Mutating a minibinder against an archaeal thioredoxin

The target was thioredoxin from Methanothermobacter thermautotrophicus: MMKIQIYGTGCANCQMLEKNAREAVKELGIDAEFEKIKEMDQILEAGLTALPGLAVDGELKIMGRVASKEEIKKILS

The starting binder, our first reference, had 70 residues: QRRAASRAVRRLYRRFRREIRRRAPRSGRYDRLIRAFVRLAEQALREPDPEEAARAIEEIFRAILRLLDA

Computed backbone of the complex, before any changes:
Amino acid sequence: MMKIQIYGTGCANCQMLEKNAREAVKELGIDAEFEKIKEMDQILEAGLTALPGLAVDGELKIMGRVASKEEIKKILS
Amino acid sequence: QRRAASRAVRRLYRRFRREIRRRAPRSGRYDRLIRAFVRLAEQALREPDPEEAARAIEEIFRAILRLLDA
């Protein structure tokens, strides 16, 4: 099962990125588990220098922006 | 008074940046942590509420200190 990490401290941009990712997963019909990472030391350990972030199975794909649903669908394909 | 609070937050940021630089030897790992502090703190400084900005900057600073001590 695919795991998708959403990095962020709960800001509006973090929530929008999560929403777009959940919509992308639903439209693709894939089975995914979402993991929300809010702790700053974990964010730093993952190598982020800007928020929000999205990783797929621990591999960072998006940093510092709200990717569209369409871009996330391409990342997940 | 919000102007005074915003100046205080920027002074806090500059103090923390100096402290990280003082404690971190010049190496690739510590250079990344300094860059991370600068970039994340600059993003936090865009927060219009000075108390939220200060809290975010303090959280980043404490997390970096923990990583430097690990």

Every complex here was modelled, and every binding outcome was predicted from those models rather than measured.

The site comprised a target helix bearing M40, D41, L44 and E45, and a loop bearing T49, A50 and L51. The binder's second helix covered the loop: R39 lay against T49, L40 spanned T49 to L51, and Q43 hydrogen-bonded to the L51 backbone. Its third helix met the target helix, with E59 and I60 on M40, A63 on M40 and D41, and L67 on L44 and E45.

The first binder mutant combined A5G, A44M and I64A, and gave a predicted loss. Only I64 had touched the target, lightly at L44, yet the mutant could not be placed reliably. The mutations may have unsettled the binder's helices, but their effects could not be separated.

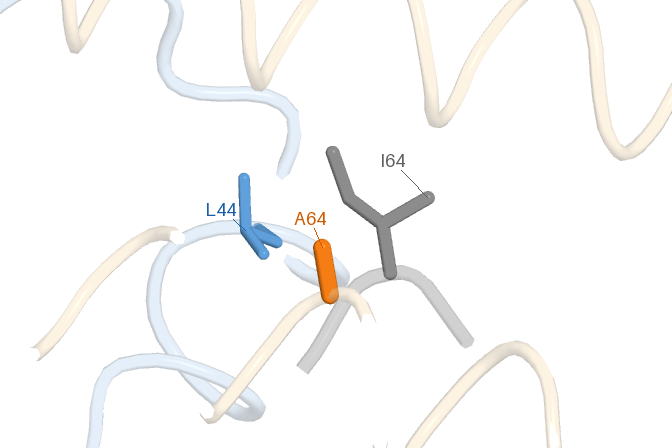
Binder mutation I64A near target L44, with the old side chain in gray, the new in orange and the target in blue. Throughout, dashed lines are the polar contacts of just the one model drawn; the description keeps to bonds found in a majority of the models.

With A36N, R39L and L67I, predicted binding was essentially unchanged. Where A36 had only brushed the target, N36 hydrogen-bonded to its L44 backbone. L39 kept the contact with target T49, and I67 reached D41 as well as L44 and E45. Binder L33 and L40 also settled against target L44, and L40 formed a backbone hydrogen bond with T49. Extra contacts did not add up to an advantage, and the reference stayed.

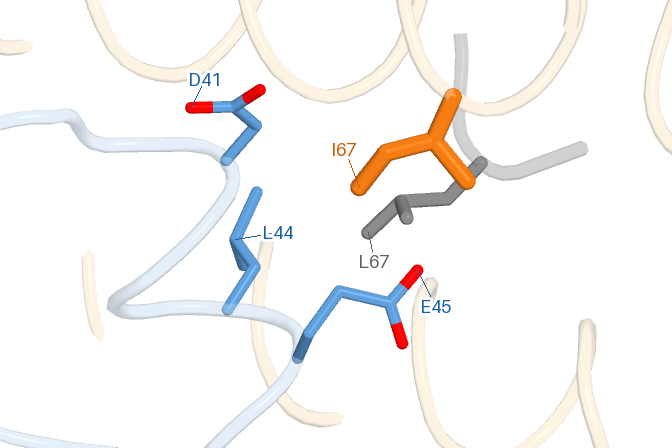
Binder mutation L67I beside target D41, L44 and E45.

R3L, A54E and A56M together had a neutral predicted effect. These positions, near the binder's amino terminus and in its third helix, made no lasting target contact before or after. Binder L67 picked up target D41, but the mutations were not kept.

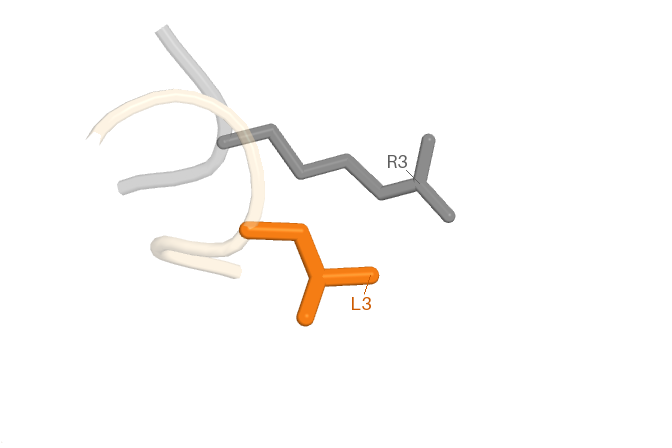
Binder mutation R3L, with the old binder overlaid on the new pose and no target residue close enough to draw.

Next came A36I, Q43L and A63Q, and the modelled interface deteriorated sharply. No dependable pose emerged. Leucine could not supply the side-chain hydrogen bond that Q43 had made to target L51. Meanwhile, larger residues replaced A36, near target L44, L48 and T49, and A63, against M40 and D41. The lost bond, crowding or both could have been responsible.

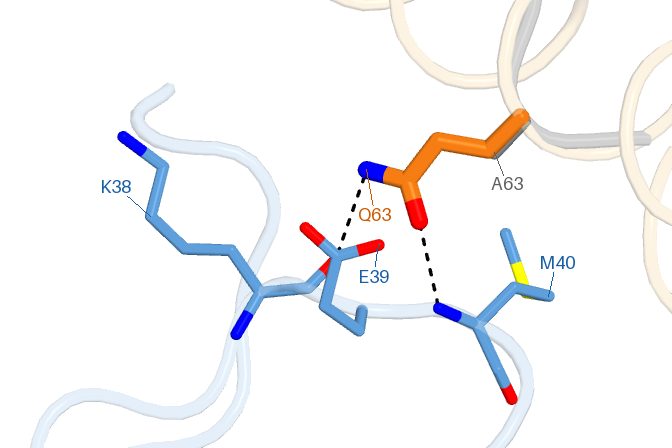
Binder mutation A63Q with target K38, E39 and M40, the old binder overlaid on the new pose.

The mutant carrying L45I, I64A and D69N was predicted to bind about as well as the reference, which it did not replace. Binder positions 45 and 69 stayed out of contact, and A64 grazed target L44 as I64 had. Binder L33 and L40 gained packing against L44, and L40 against target L48. So I64A, also present in the first mutant, was tolerable in this company.

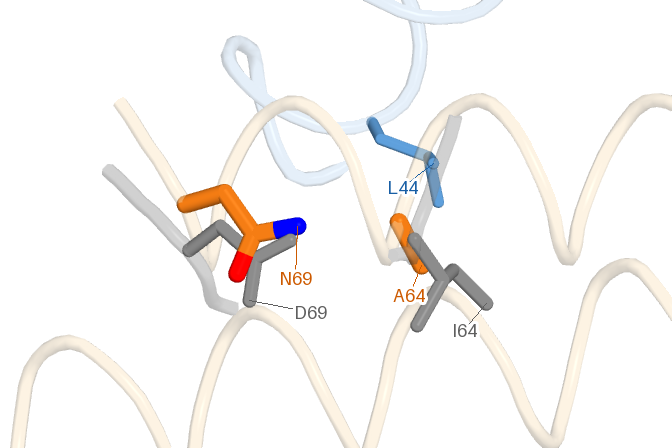
Binder mutations I64A and D69N, shown with target L44.

G28P, Y30G and F61R produced a predicted gain and became the new reference. Positions 28 and 30, early in the second helix, and 61, in the third, had no steady target contact in either version, so contacts did not explain the result. Proline can suit the start of a helix, making an effect on the binder's own shape one possibility.

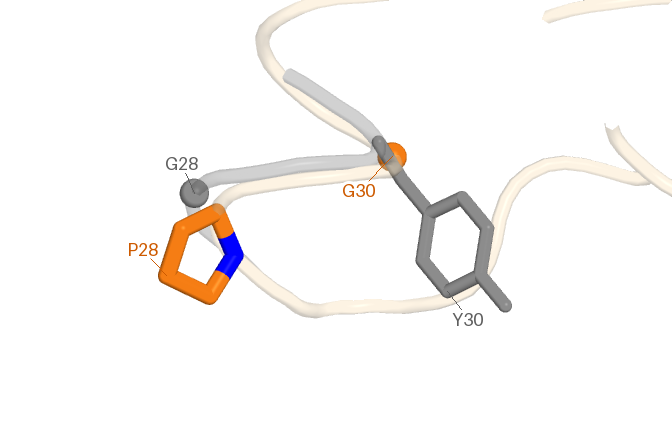
Binder mutations G28P and Y30G, with no target residue near enough to show.

On that background, R2V, P48Q and L68I brought a large predicted gain, and all were carried forward. Binder positions 2 and 48 lay in loops and 68 in the third helix, and neither old nor new residues engaged the target. The benefit was presumably indirect, and no single mutation could claim it.

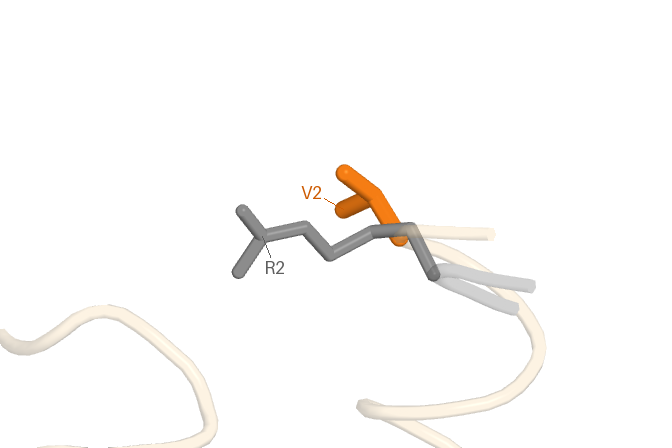
Binder mutation R2V, with no target residue within drawing distance.

With E59Q, A63I and L67Y, the binder was predicted to bind far more weakly. In the reference, E59 had rested on target M40, A63 on M40 and D41, and L67 on L44 and E45. The mutant found no convincing placement. A branched isoleucine and an aromatic tyrosine may have been too bulky for the meeting of the two helices. Enlarging A63 had again accompanied a large loss, though again alongside other mutations.

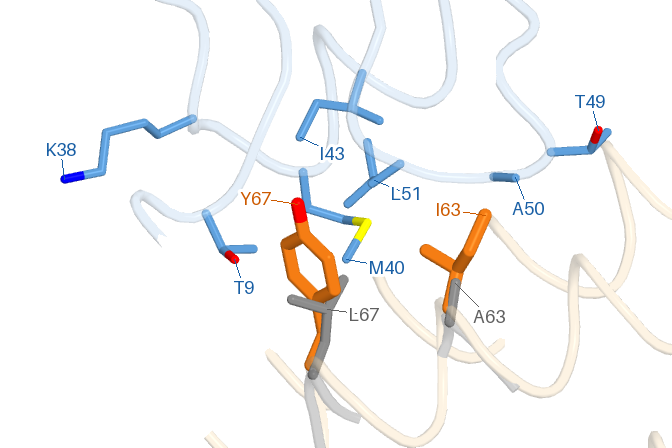
Binder mutations L67Y and A63I with target T9, K38, M40, I43, T49, A50 and L51, the old binder overlaid on the new pose.

For I60A, I64V and R66N, the predicted effect was strongly negative. In the current reference, I60 packed against target M40, I64 sat against L44, and R66 formed a salt bridge with D41. Each shorter replacement only skimmed its partner, and asparagine had no charge to offer the aspartate. The loss probably reflected thinner hydrophobic packing, the missing ion pair or both.

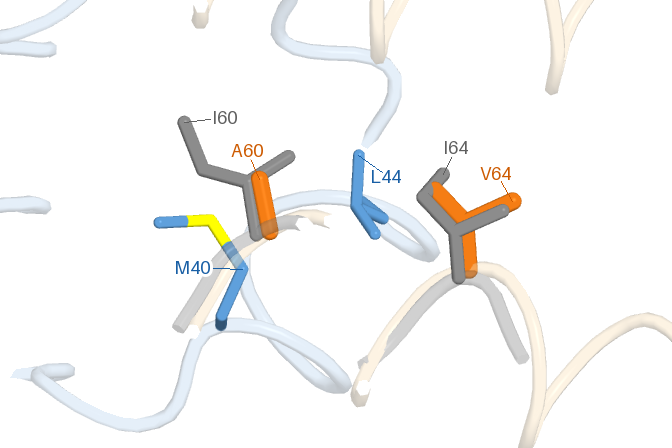
Binder mutations I60A and I64V beside target M40 and L44.

V2E, A5G and D31L left predicted binding where it was and were set aside. Lying in the amino-terminal loop, first helix and second helix respectively, none held a target contact before or after. A5G, like I64A, therefore seemed unlikely to explain the first mutant's loss alone.

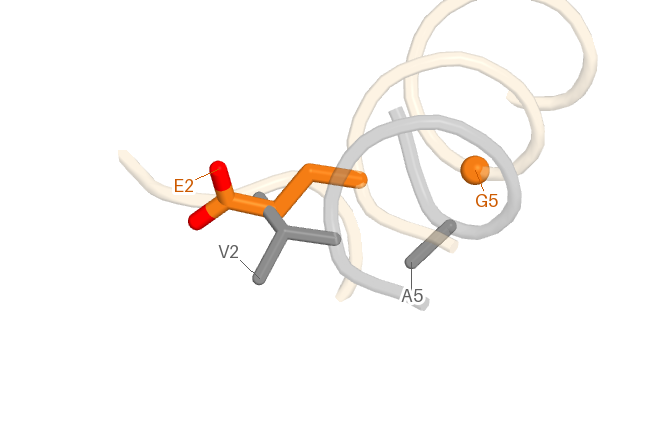
Binder mutations V2E and A5G, with no target residue close enough to appear.

When R3A, P25G and A56L were introduced, the modelled interface improved, and this mutant became the reference. The loop positions 3 and 25 remained out of contact. In the third helix, L56 lightly touched target T9 and M40, where alanine had made no steady contact, and binder L67 added target D41. Leucine may have extended the hydrophobic cover around M40, which the earlier M56 had not done, but the contact was faint and the loop mutations could also have mattered.

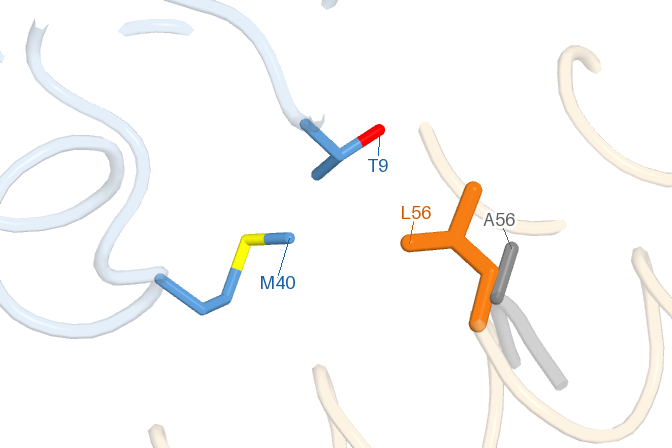
Binder mutation A56L near target T9 and M40.

S6R, A8R and A44M led to a slight predicted loss. These positions in the binder's first and second helices had no persistent target contact in either form, leaving the cause unclear. Both mutants containing A44M had fallen behind their references, a hint that methionine fitted poorly there, although it was never tested alone.

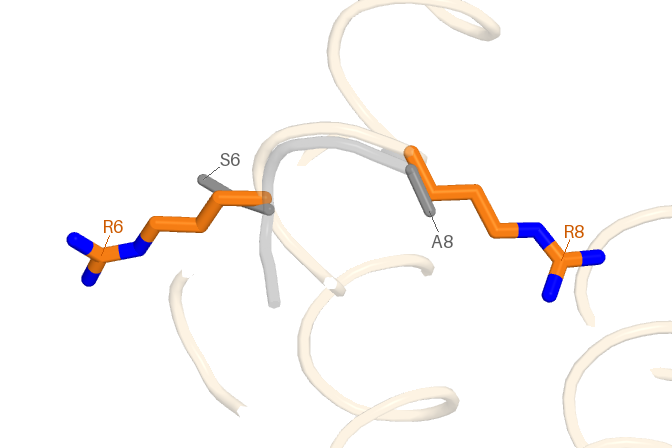
Binder mutations S6R and A8R, with no target residue near enough to draw.

The combination of L40K, Q43W and L67W was predicted to weaken binding greatly. L40 had lain across target T49, A50 and L51, Q43 had touched A50 while bonding to the L51 backbone, and L67 had covered D41, L44 and E45. Afterwards, the binder had no well-defined position on the target. Plausible causes were a charge in a nonpolar contact, the loss of glutamine's hydrogen bond and the bulk of the tryptophans.

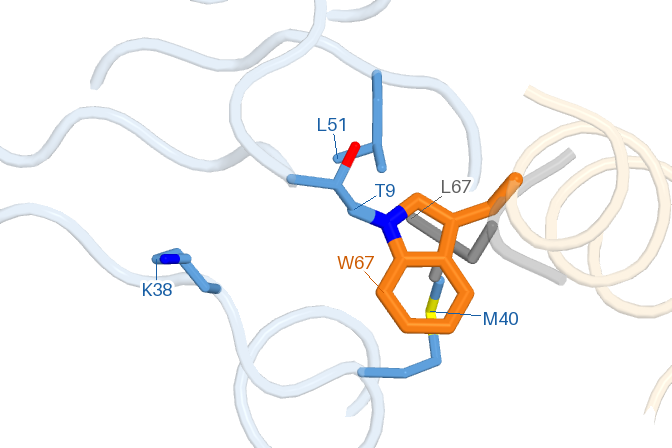
Binder mutation L67W with target T9, K38, M40 and L51, the old binder overlaid on the new pose.

L33I, E59V and I60W resulted in a large predicted loss. L33 had only grazed target L44, whereas E59 and I60 had both leaned on M40. The mutant's pose was too uncertain to assign contacts. Tryptophan may have crowded M40, and valine is a poorer helix former than glutamate. Both shrinking and enlarging I60 had now accompanied large losses, suggesting a preference for intermediate size.

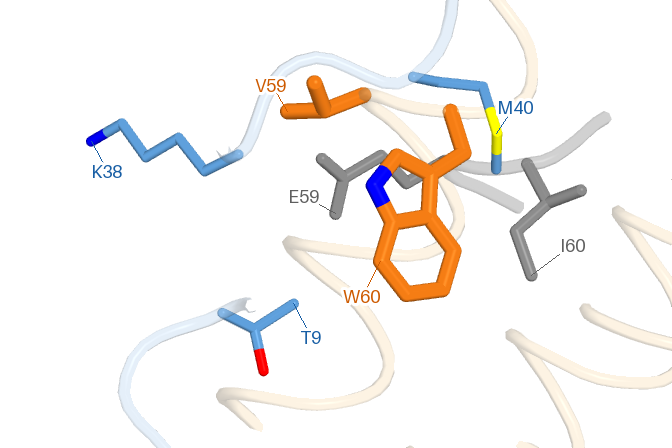
Binder mutations I60W and E59V with target T9, K38 and M40, the old binder overlaid on the new pose.

The best design thus carried R2V, R3A, P25G, G28P, Y30G, P48Q, A56L, F61R and L68I. Its interface was modelled with confidence, and it was predicted to bind far more tightly than the start. Its sequence was: QVAAASRAVRRLYRRFRREIRRRAGRSPRGDRLIRAFVRLAEQALREQDPEEAARLIEEIRRAILRLIDA

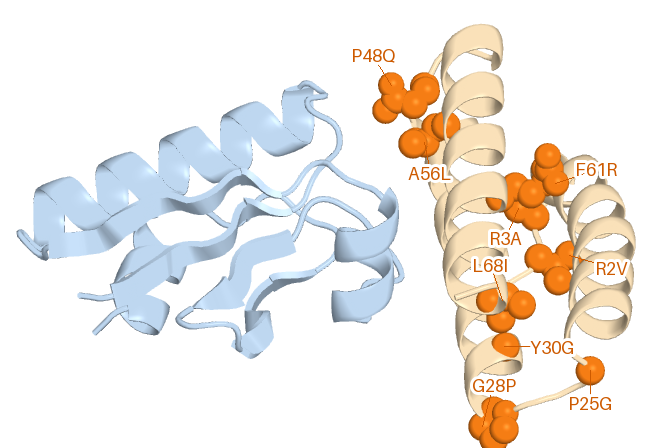
The whole final complex, with the target in pale blue, the binder in pale orange and side chains that differ from the start as orange spheres.

So what did this target want from a binder? At the target's T49 to L51 loop, the predictions favored a hydrophobic leucine at binder position 40 and a glutamine at 43 to hydrogen-bond with the backbone, while either arginine or leucine at 39 could lie against T49. Around target M40, they favored binder E59, a medium-sized hydrophobic I60 and a small A63, perhaps helped by L56. Aliphatic residues at binder positions 64 and 67 covered target L44, with some latitude: alanine at 64 and isoleucine at 67 each appeared in neutral mutants. In the final model, binder R66 and R29 formed salt bridges with target D41 and E45 respectively, placing positive charge at the site's acidic edge.

The predictions argued against combinations that enlarged binder position 63, put aromatic bulk at 60 or 67, charged position 40, replaced Q43, or trimmed I60 and R66, though none of these changes was isolated. They favored preserving the central contact residues and varying the rim and scaffold, where all the retained mutations lay.